# Nanobody substitutions against a Replication initiator A N-terminal domain-containing protein

Target, a Replication initiator A N-terminal domain-containing protein from Bacillota: MDERFSKLSVEAKLLYGLMLDRMGLSRTNGLIDSLNRVYIYFTLDEVMECFHCAREKANKLIAELDARGIGLIETKRQRMGKPNIIYVKDFSSCG

Starting nanobody (both chains numbered sequentially): DVQLQASGGGSVQAGGSLRLSCVASQNISSILAMGWYRQVPGSQRERVALIADDLTNYAGSVEGRFTISRDNAKNSIYLQMNNLKPEDSAVYYCRAYASGSYWGQGTQVTVSS

All structures and binding outcomes below were computed, and none was measured.

Round 1. The binder received phenylalanine in place of Leu55, a CDR2 residue that had rested against the target's Val10, Glu11, Leu14 and Phe51. Our model estimated that the substitution diminished binding relative to the starting design, which remained the running best. The variant could not be placed reliably on the target. A rigid aromatic ring may have been too bulky for this largely nonpolar patch.

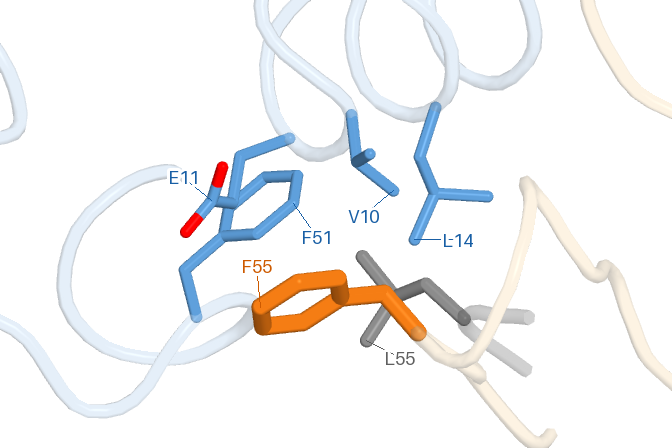
Phenylalanine (new side chain, orange) in place of Leu55 (old side chain, gray), with target residues Val10, Glu11, Leu14 and Phe51 in blue. Throughout, dashed lines are the polar contacts of just the one model drawn; the text goes by what most predictions agree on, which may be fewer bonds.

Round 2. The substitutions were glycine in place of Leu32, proline in place of Leu55, leucine in place of Asn57 and isoleucine in place of Ala98. Leu32, in CDR1, had contacted the target's Phe5, Lys13, Tyr16 and Phe91. Leu55 and Asn57 had shared target Leu14, and Ala98 had grazed target Phe91. With these changes, predicted affinity fell below that of the running best. No dependable complex emerged. Losing the leucine side chains at 32 and 55 plausibly cost nonpolar packing, though no substitution was isolated.

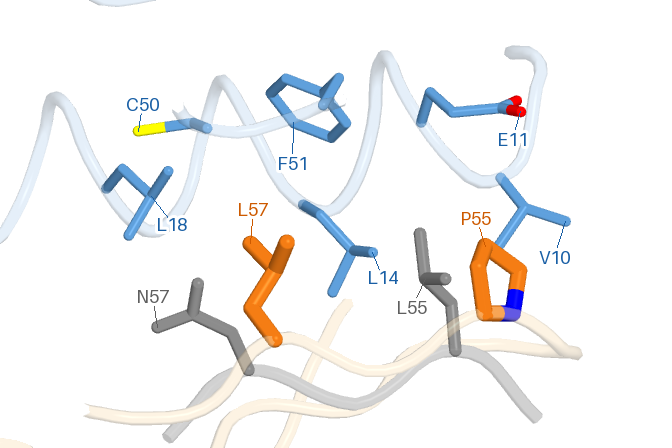
Proline in place of Leu55 and leucine in place of Asn57, near target Val10, Leu14, Leu18 and Phe51.

Round 3. This variant had arginine in place of Ser30, methionine in place of Leu32, isoleucine in place of Leu50 and valine in place of Leu55. Ser30 had touched target Met1, and Leu50, in CDR2, had covered the target's helical residues Leu14, Gly17 and Leu18. Leu32 and Leu55 had filled their patches as above. The computed effect on binding was detrimental, and the binder's position was uncertain. The leucine replacements were all hydrophobic, so shape may have mattered, although the arginine could also have been responsible.

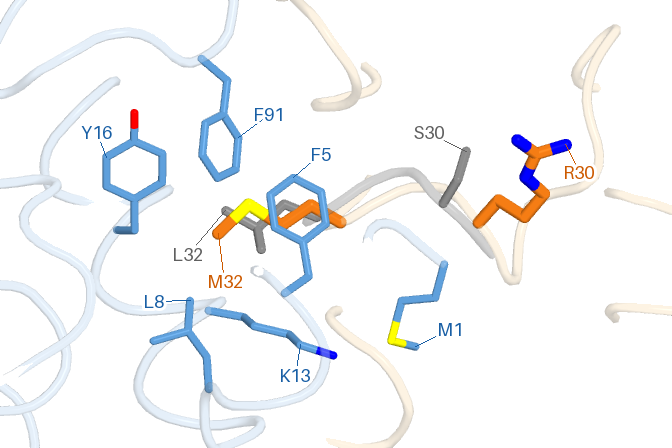
Methionine in place of Leu32 and arginine in place of Ser30, near target Met1, Phe5, Tyr16 and Phe91.

Round 4. The binder took valine in place of Leu32, tyrosine in place of Ala33, proline in place of Asp54 and serine in place of Tyr97. Ala33 and Asp54 had only brushed target Lys13 and Val10, respectively. Tyr97, in CDR3, had lain against target Gly17 and Leu20 and hydrogen-bonded to Asp21. Relative to the running best, modelled affinity was lowered. There were no trustworthy contacts to inspect, but crowding at 33 or a backbone constrained by proline could have contributed.

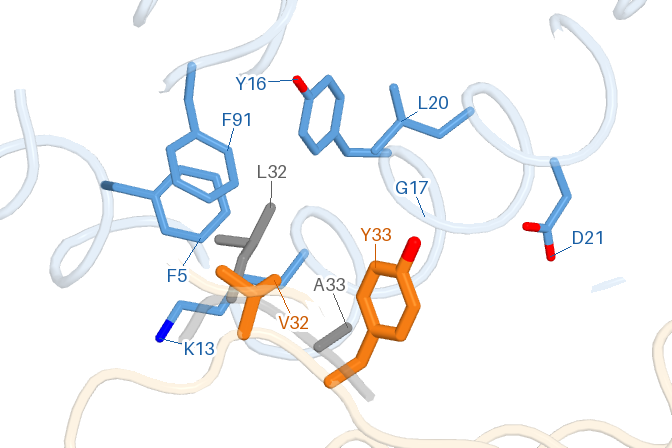
Valine in place of Leu32 and tyrosine in place of Ala33, near target Phe5, Lys13, Tyr16 and Gly17.

Round 5. Next came glutamate in place of Leu32, serine in place of Asp54, lysine in place of Arg95 and aspartate in place of Gly100. In CDR3, Arg95 had formed a salt bridge with target Asp21, and Gly100 had skimmed target Asp90 and Phe91. Introduced into this binder, the set was a predicted setback for binding. The model settled on no clear arrangement. One possible cost was burying a charged glutamate among the target aromatics that had surrounded Leu32.

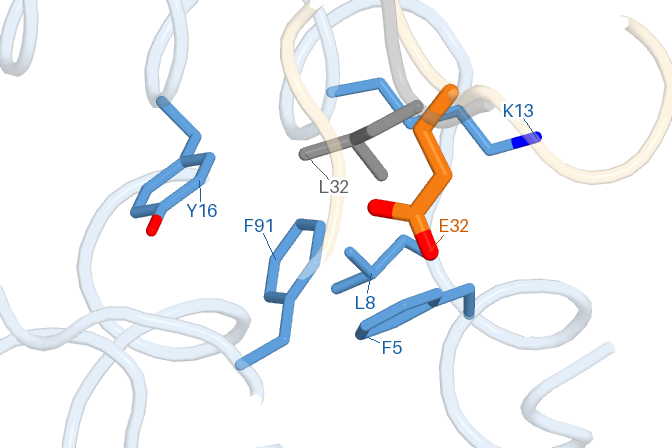
Glutamate in place of Leu32, overlaid on the earlier design's pose, near target Phe5, Lys13, Tyr16 and Phe91.

Round 6. This round put phenylalanine in place of Leu50, isoleucine in place of Leu55, arginine in place of Tyr97 and asparagine in place of Ser99. Both leucines had contacted target Leu14, Tyr97 had bonded to target Asp21, and Ser99 had leaned on target Phe91. Our model estimated that the combination diminished binding. It gave no reliable geometry, so disturbed CDR2 packing against the target helix was only one candidate explanation.

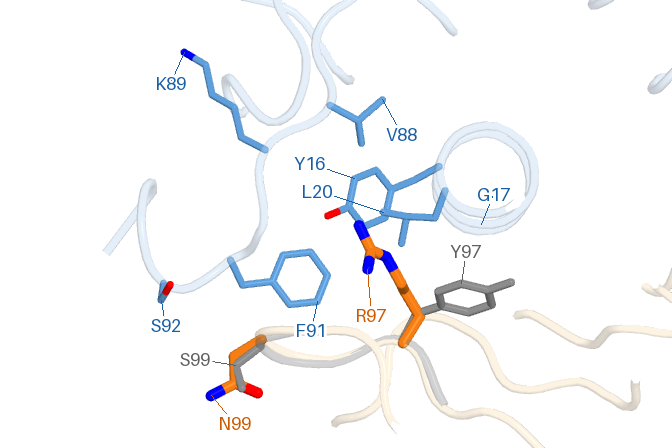
Arginine in place of Tyr97 and asparagine in place of Ser99, overlaid on the earlier design's pose, near target Tyr16, Leu20 and Phe91.

Round 7. The sole substitution was isoleucine in place of Leu32, which had sat among the target's Phe5, Lys13, Tyr16 and Phe91. With it, predicted affinity stayed about where it was, and the running best was retained. Ile32 kept those contacts except for Phe91. An equally large aliphatic side chain apparently served about as well.

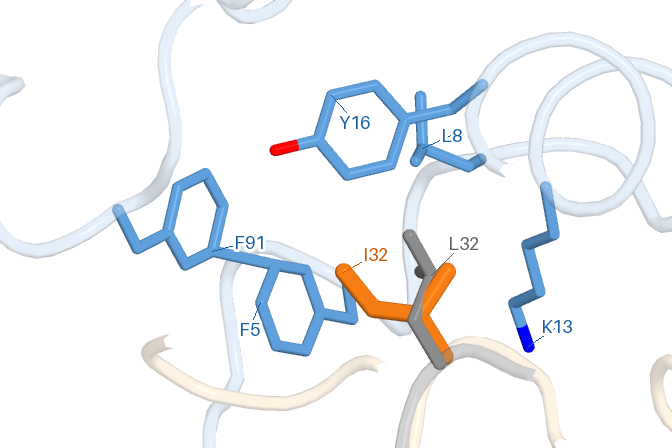
Isoleucine in place of Leu32, near target Phe5, Lys13, Tyr16 and Phe91.

Round 8. The binder received aspartate in place of Ser30, the CDR1 residue beside target Met1. The expected effect on binding was roughly neutral, and the substitution was not kept. Asp30 still touched Met1 and gained no other partner, which suggested a peripheral site where the charge could remain in water.

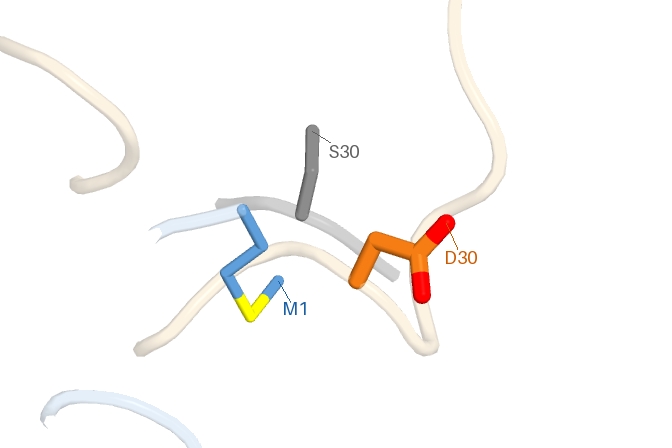
Aspartate in place of Ser30, beside target Met1.

Round 9. This variant combined valine in place of Leu32, isoleucine in place of Leu50, serine in place of Asp53 and arginine in place of Tyr97. Asp53, in CDR2, had touched target Val10 and formed a salt bridge with Lys13, while the others had covered the target helix and neighboring aromatics. Relative to the running best, computed affinity was lowered, and no credible binding mode appeared. Serine could not preserve the charge pair, but that loss could not be separated from the other changes.

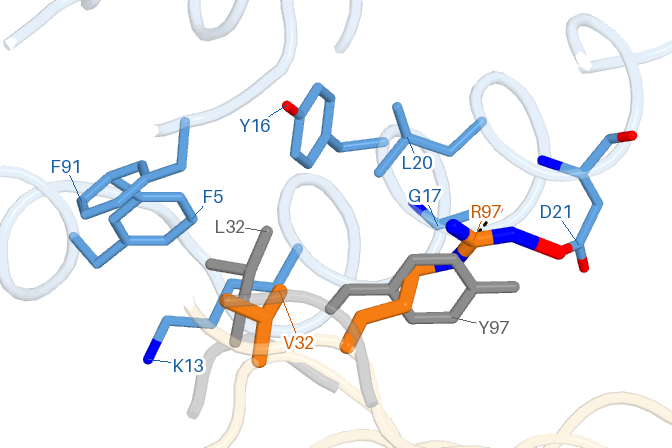
Valine in place of Leu32 and arginine in place of Tyr97, near target Phe5, Tyr16, Leu20 and Asp21.

Round 10. The substitutions were arginine in place of Ser30, glycine in place of Ala52, histidine in place of Tyr97 and glycine in place of Ser99. On the target, the old residues had met Met1, Leu14, the surface around Leu20, and Phe91, respectively. Introduced together, they were a setback for modelled binding. The complex was too uncertain to interpret, although the glycines may have removed packing and loosened their loops.

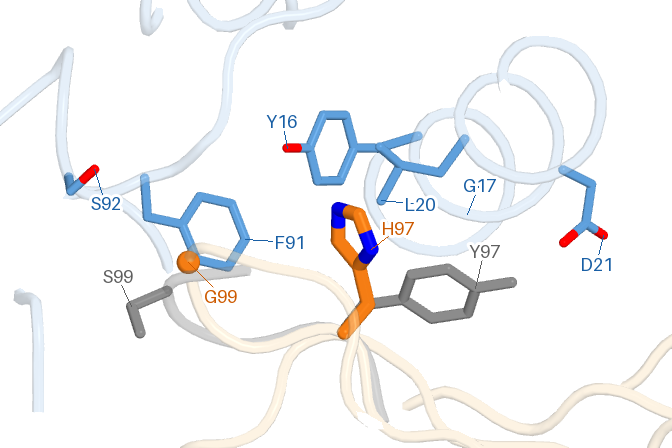
Histidine in place of Tyr97 and glycine in place of Ser99, overlaid on the earlier design's pose, near target Leu20, Asp21 and Phe91.

Round 11. The binder took serine in place of Ala98, a CDR3 residue in marginal contact with target Phe91. Our model estimated that this left binding essentially unchanged, and it was not carried forward. Ser98 just reached target Phe5, and the binder's Leu32 lost its packing against Phe91. Neither small side chain at 98 seemed to contribute much.

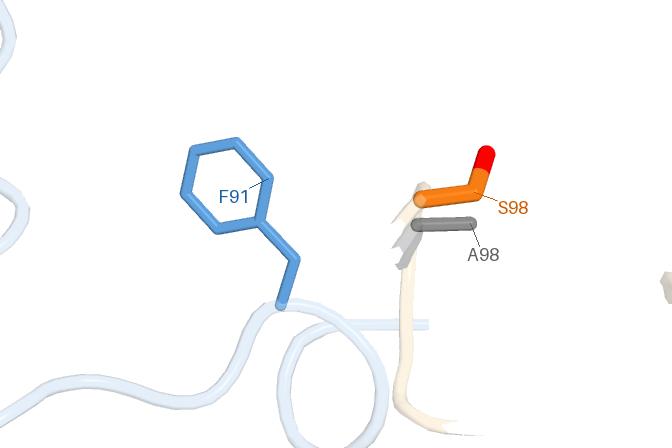
Serine in place of Ala98, near target Phe91.

Round 12. This round put tryptophan in place of Asp54, isoleucine in place of Leu55, valine in place of Ala98 and asparagine in place of Ser99. Leu55 and Ser99 had pressed on target Val10 and Phe91, respectively, which their neighbors Asp54 and Ala98 had only grazed. With these substitutions, expected affinity fell, and the binder had no well-defined placement. Branching nearer the backbone at 55 may have fitted poorly, but the bulky tryptophan was another possible cause.

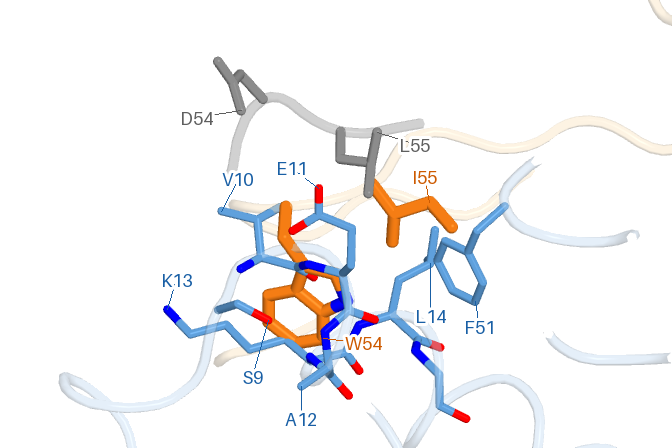
Isoleucine in place of Leu55 and tryptophan in place of Asp54, overlaid on the earlier design's pose, near target Val10, Glu11, Leu14 and Phe51.

Round 13. The only change was glutamine in place of Leu32, at the patch formed by target Phe5, Lys13, Tyr16 and Phe91. Its predicted effect on binding was detrimental, so the starting design remained the running best. New contacts could not be assigned. Since isoleucine had been tolerated, the likely problem was a polar amide against aromatic rings, where it would shed water with little compensation.

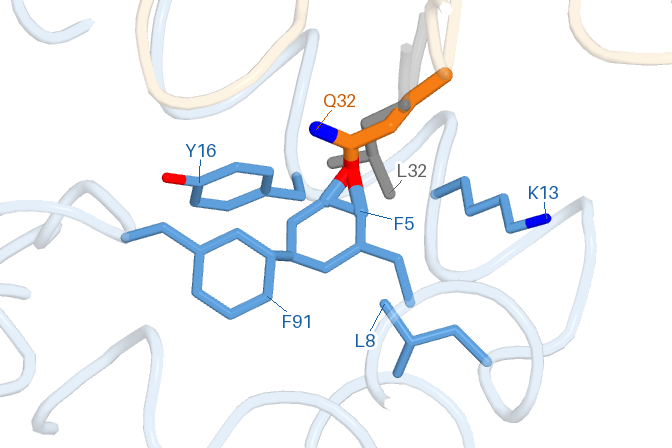
Glutamine in place of Leu32, near target Phe5, Lys13, Tyr16 and Phe91.

Round 14. The binder received valine in place of Tyr97, which had contacted target Gly17 and Leu20 and hydrogen-bonded to Asp21. Relative to the running best, predicted affinity was raised greatly, and this variant took its place. Val97 nestled against target Tyr16 and Gly17. New hydrogen bonds involving backbone atoms joined binder Arg95, Gly100 and Ser101 to target Gly17, Tyr16 and Ser92, respectively, while binder Leu32 lost contact with target Phe91. A compact nonpolar residue probably let CDR3 settle closer, outweighing the lost tyrosine hydrogen bond. The earlier serine, arginine and histidine at 97 were all polar, though none was tested alone.

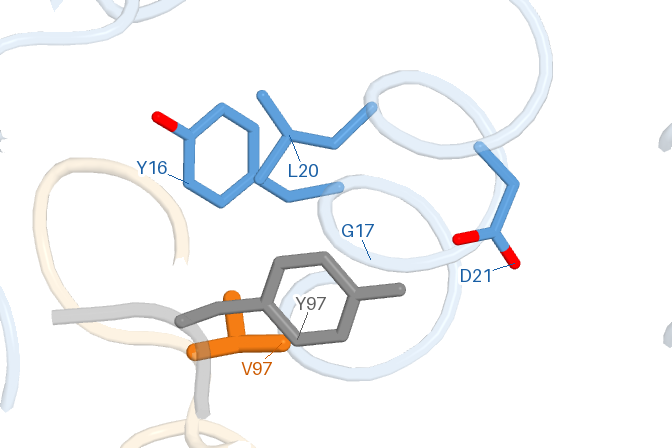
Valine in place of Tyr97, near target Tyr16, Gly17, Leu20 and Asp21.

Round 15. The Val97 design took valine in place of Ala52, serine in place of Ala98, threonine in place of Ser99 and aspartate in place of Ser101. Ala52 had touched target Leu14, and Ala98 had brushed target Phe5 and Tyr16. Backbone hydrogen bonds had tied Ser99 to target Phe91 and Ser92, and Ser101 to Ser92. Introduced into this binder, the set was a computed setback for binding and was dropped. The binder shifted: Val52 added target Lys13, Thr99 moved to target Lys89 and Asp90, and Asp101 formed a salt bridge with target Arg27. These gains apparently did not repay the loss of the earlier backbone bonds, Val97's packing on target Tyr16, and the hydrogen bonds from binder Gln44 and Arg95 to target Thr28 and Gly17.

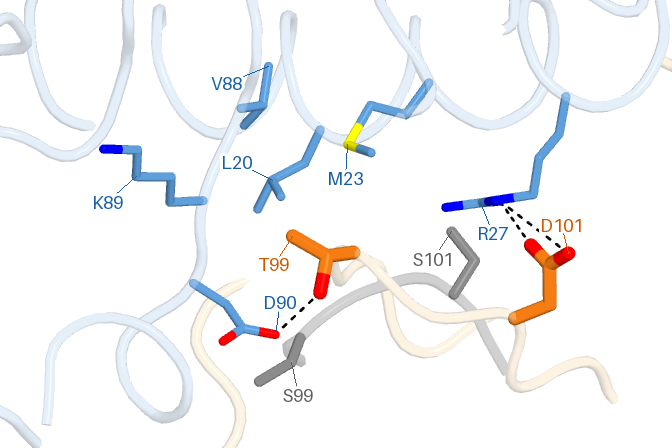
Threonine in place of Ser99 and aspartate in place of Ser101, with the old binder overlaid on the new pose, near target Arg27, Lys89 and Asp90.

Round 16. The Val97 design received isoleucine in place of Leu32, valine in place of Ala33, asparagine in place of Arg95 and threonine in place of Ser99. Leu32 had contacted target Phe5, Leu8, Lys13 and Tyr16, and Ala33 had grazed Lys13. Arg95 had bonded to target Gly17 and Asp21, and Ser99 to target Phe91 and Ser92. Our model estimated that the set boosted binding greatly, making this the running best. Ile32 exchanged target Leu8 for Phe91, which Thr99 also contacted, and Val33 lightly touched target Lys13, Leu14 and Gly17. Binder Ala52 reached target Lys13, and Val97 traded target Gly17 for Leu20. Asn95 had no steady partner, and the hydrogen bonds from binder positions 37, 99 and 100 disappeared. Better nonpolar fit may have outweighed the polar losses, but no single substitution could be credited.

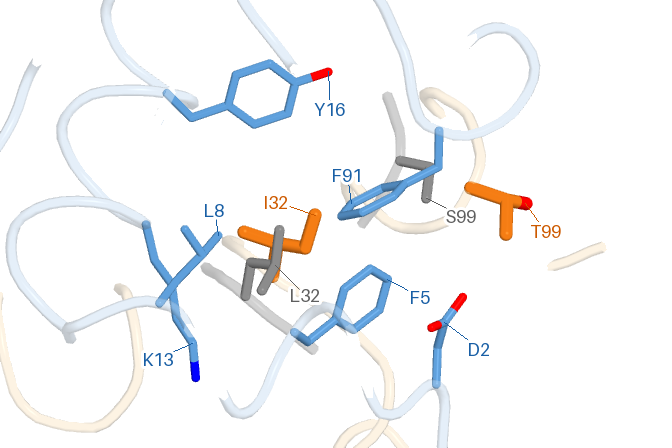
Isoleucine in place of Leu32 and threonine in place of Ser99, near target Phe5, Lys13, Tyr16 and Phe91.

Round 17. The new running best took aspartate in place of Ser30, which by then only skimmed target Met1 and Phe5. The modelled effect on binding was about neutral, and the substitution was not kept. Asp30 lay against Met1 and hydrogen-bonded to its backbone. Such a bond at an exposed chain end probably offered little over bonding to water.

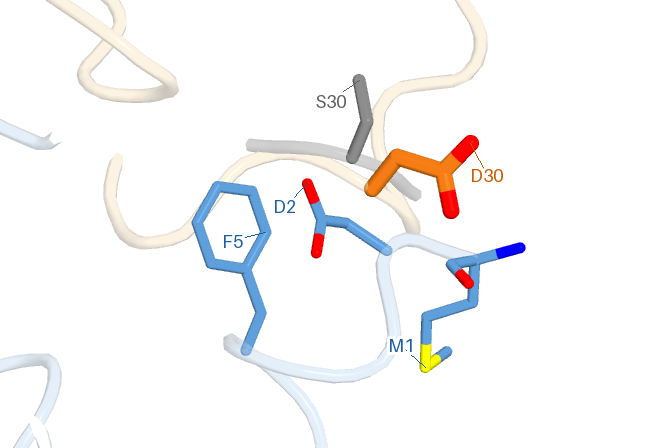
Aspartate in place of Ser30, near target Met1, Asp2 and Phe5.

The best design overall came from round 16 and carried Ile32, Val33, Asn95, Val97 and Thr99: DVQLQASGGGSVQAGGSLRLSCVASQNISSIIVMGWYRQVPGSQRERVALIADDLTNYAGSVEGRFTISRDNAKNSIYLQMNNLKPEDSAVYYCNAVATGSYWGQGTQVTVSS

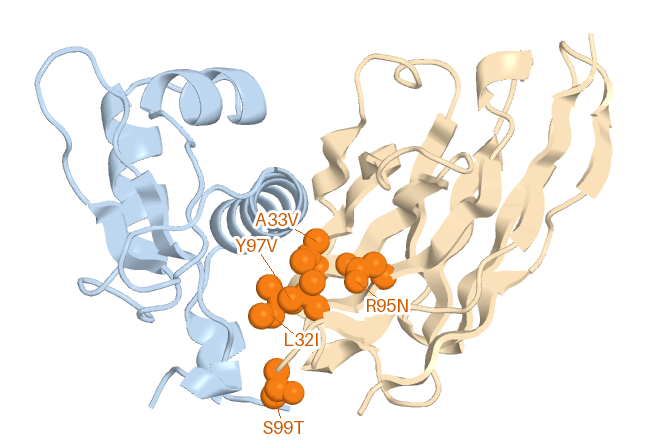
The whole final complex, with the target pale blue, the binder pale orange and side chains that differ from the start as orange spheres.

The predictions favored aliphatic side chains fitted against the target's helical surface from Val10 to Asp21 and the nearby Phe5 and Phe91. The clearest preference was at binder position 97, where compact valine, facing target Tyr16 and Leu20, did far better than tyrosine. Position 32 suited leucine or isoleucine. Val33, Asn95 and Thr99 were favored only as a group with Ile32, and the changes tested alone at 30 and 98 made little difference.

The favored design also kept Leu50, Ala52, Leu55 and Asn57 around target Leu14, with framework Tyr37 and Gln44 against target Asp21 and Thr28. Salt bridges persisted from binder Asp53 to target Lys13 and from binder Arg47 to target Asp21, although their value was never isolated. The predictions disfavored phenylalanine at 55, glutamine at 32, and every combination that replaced Leu50 or Leu55. On the whole they appeared to favor close nonpolar fit over additional side-chain hydrogen bonds or salt bridges.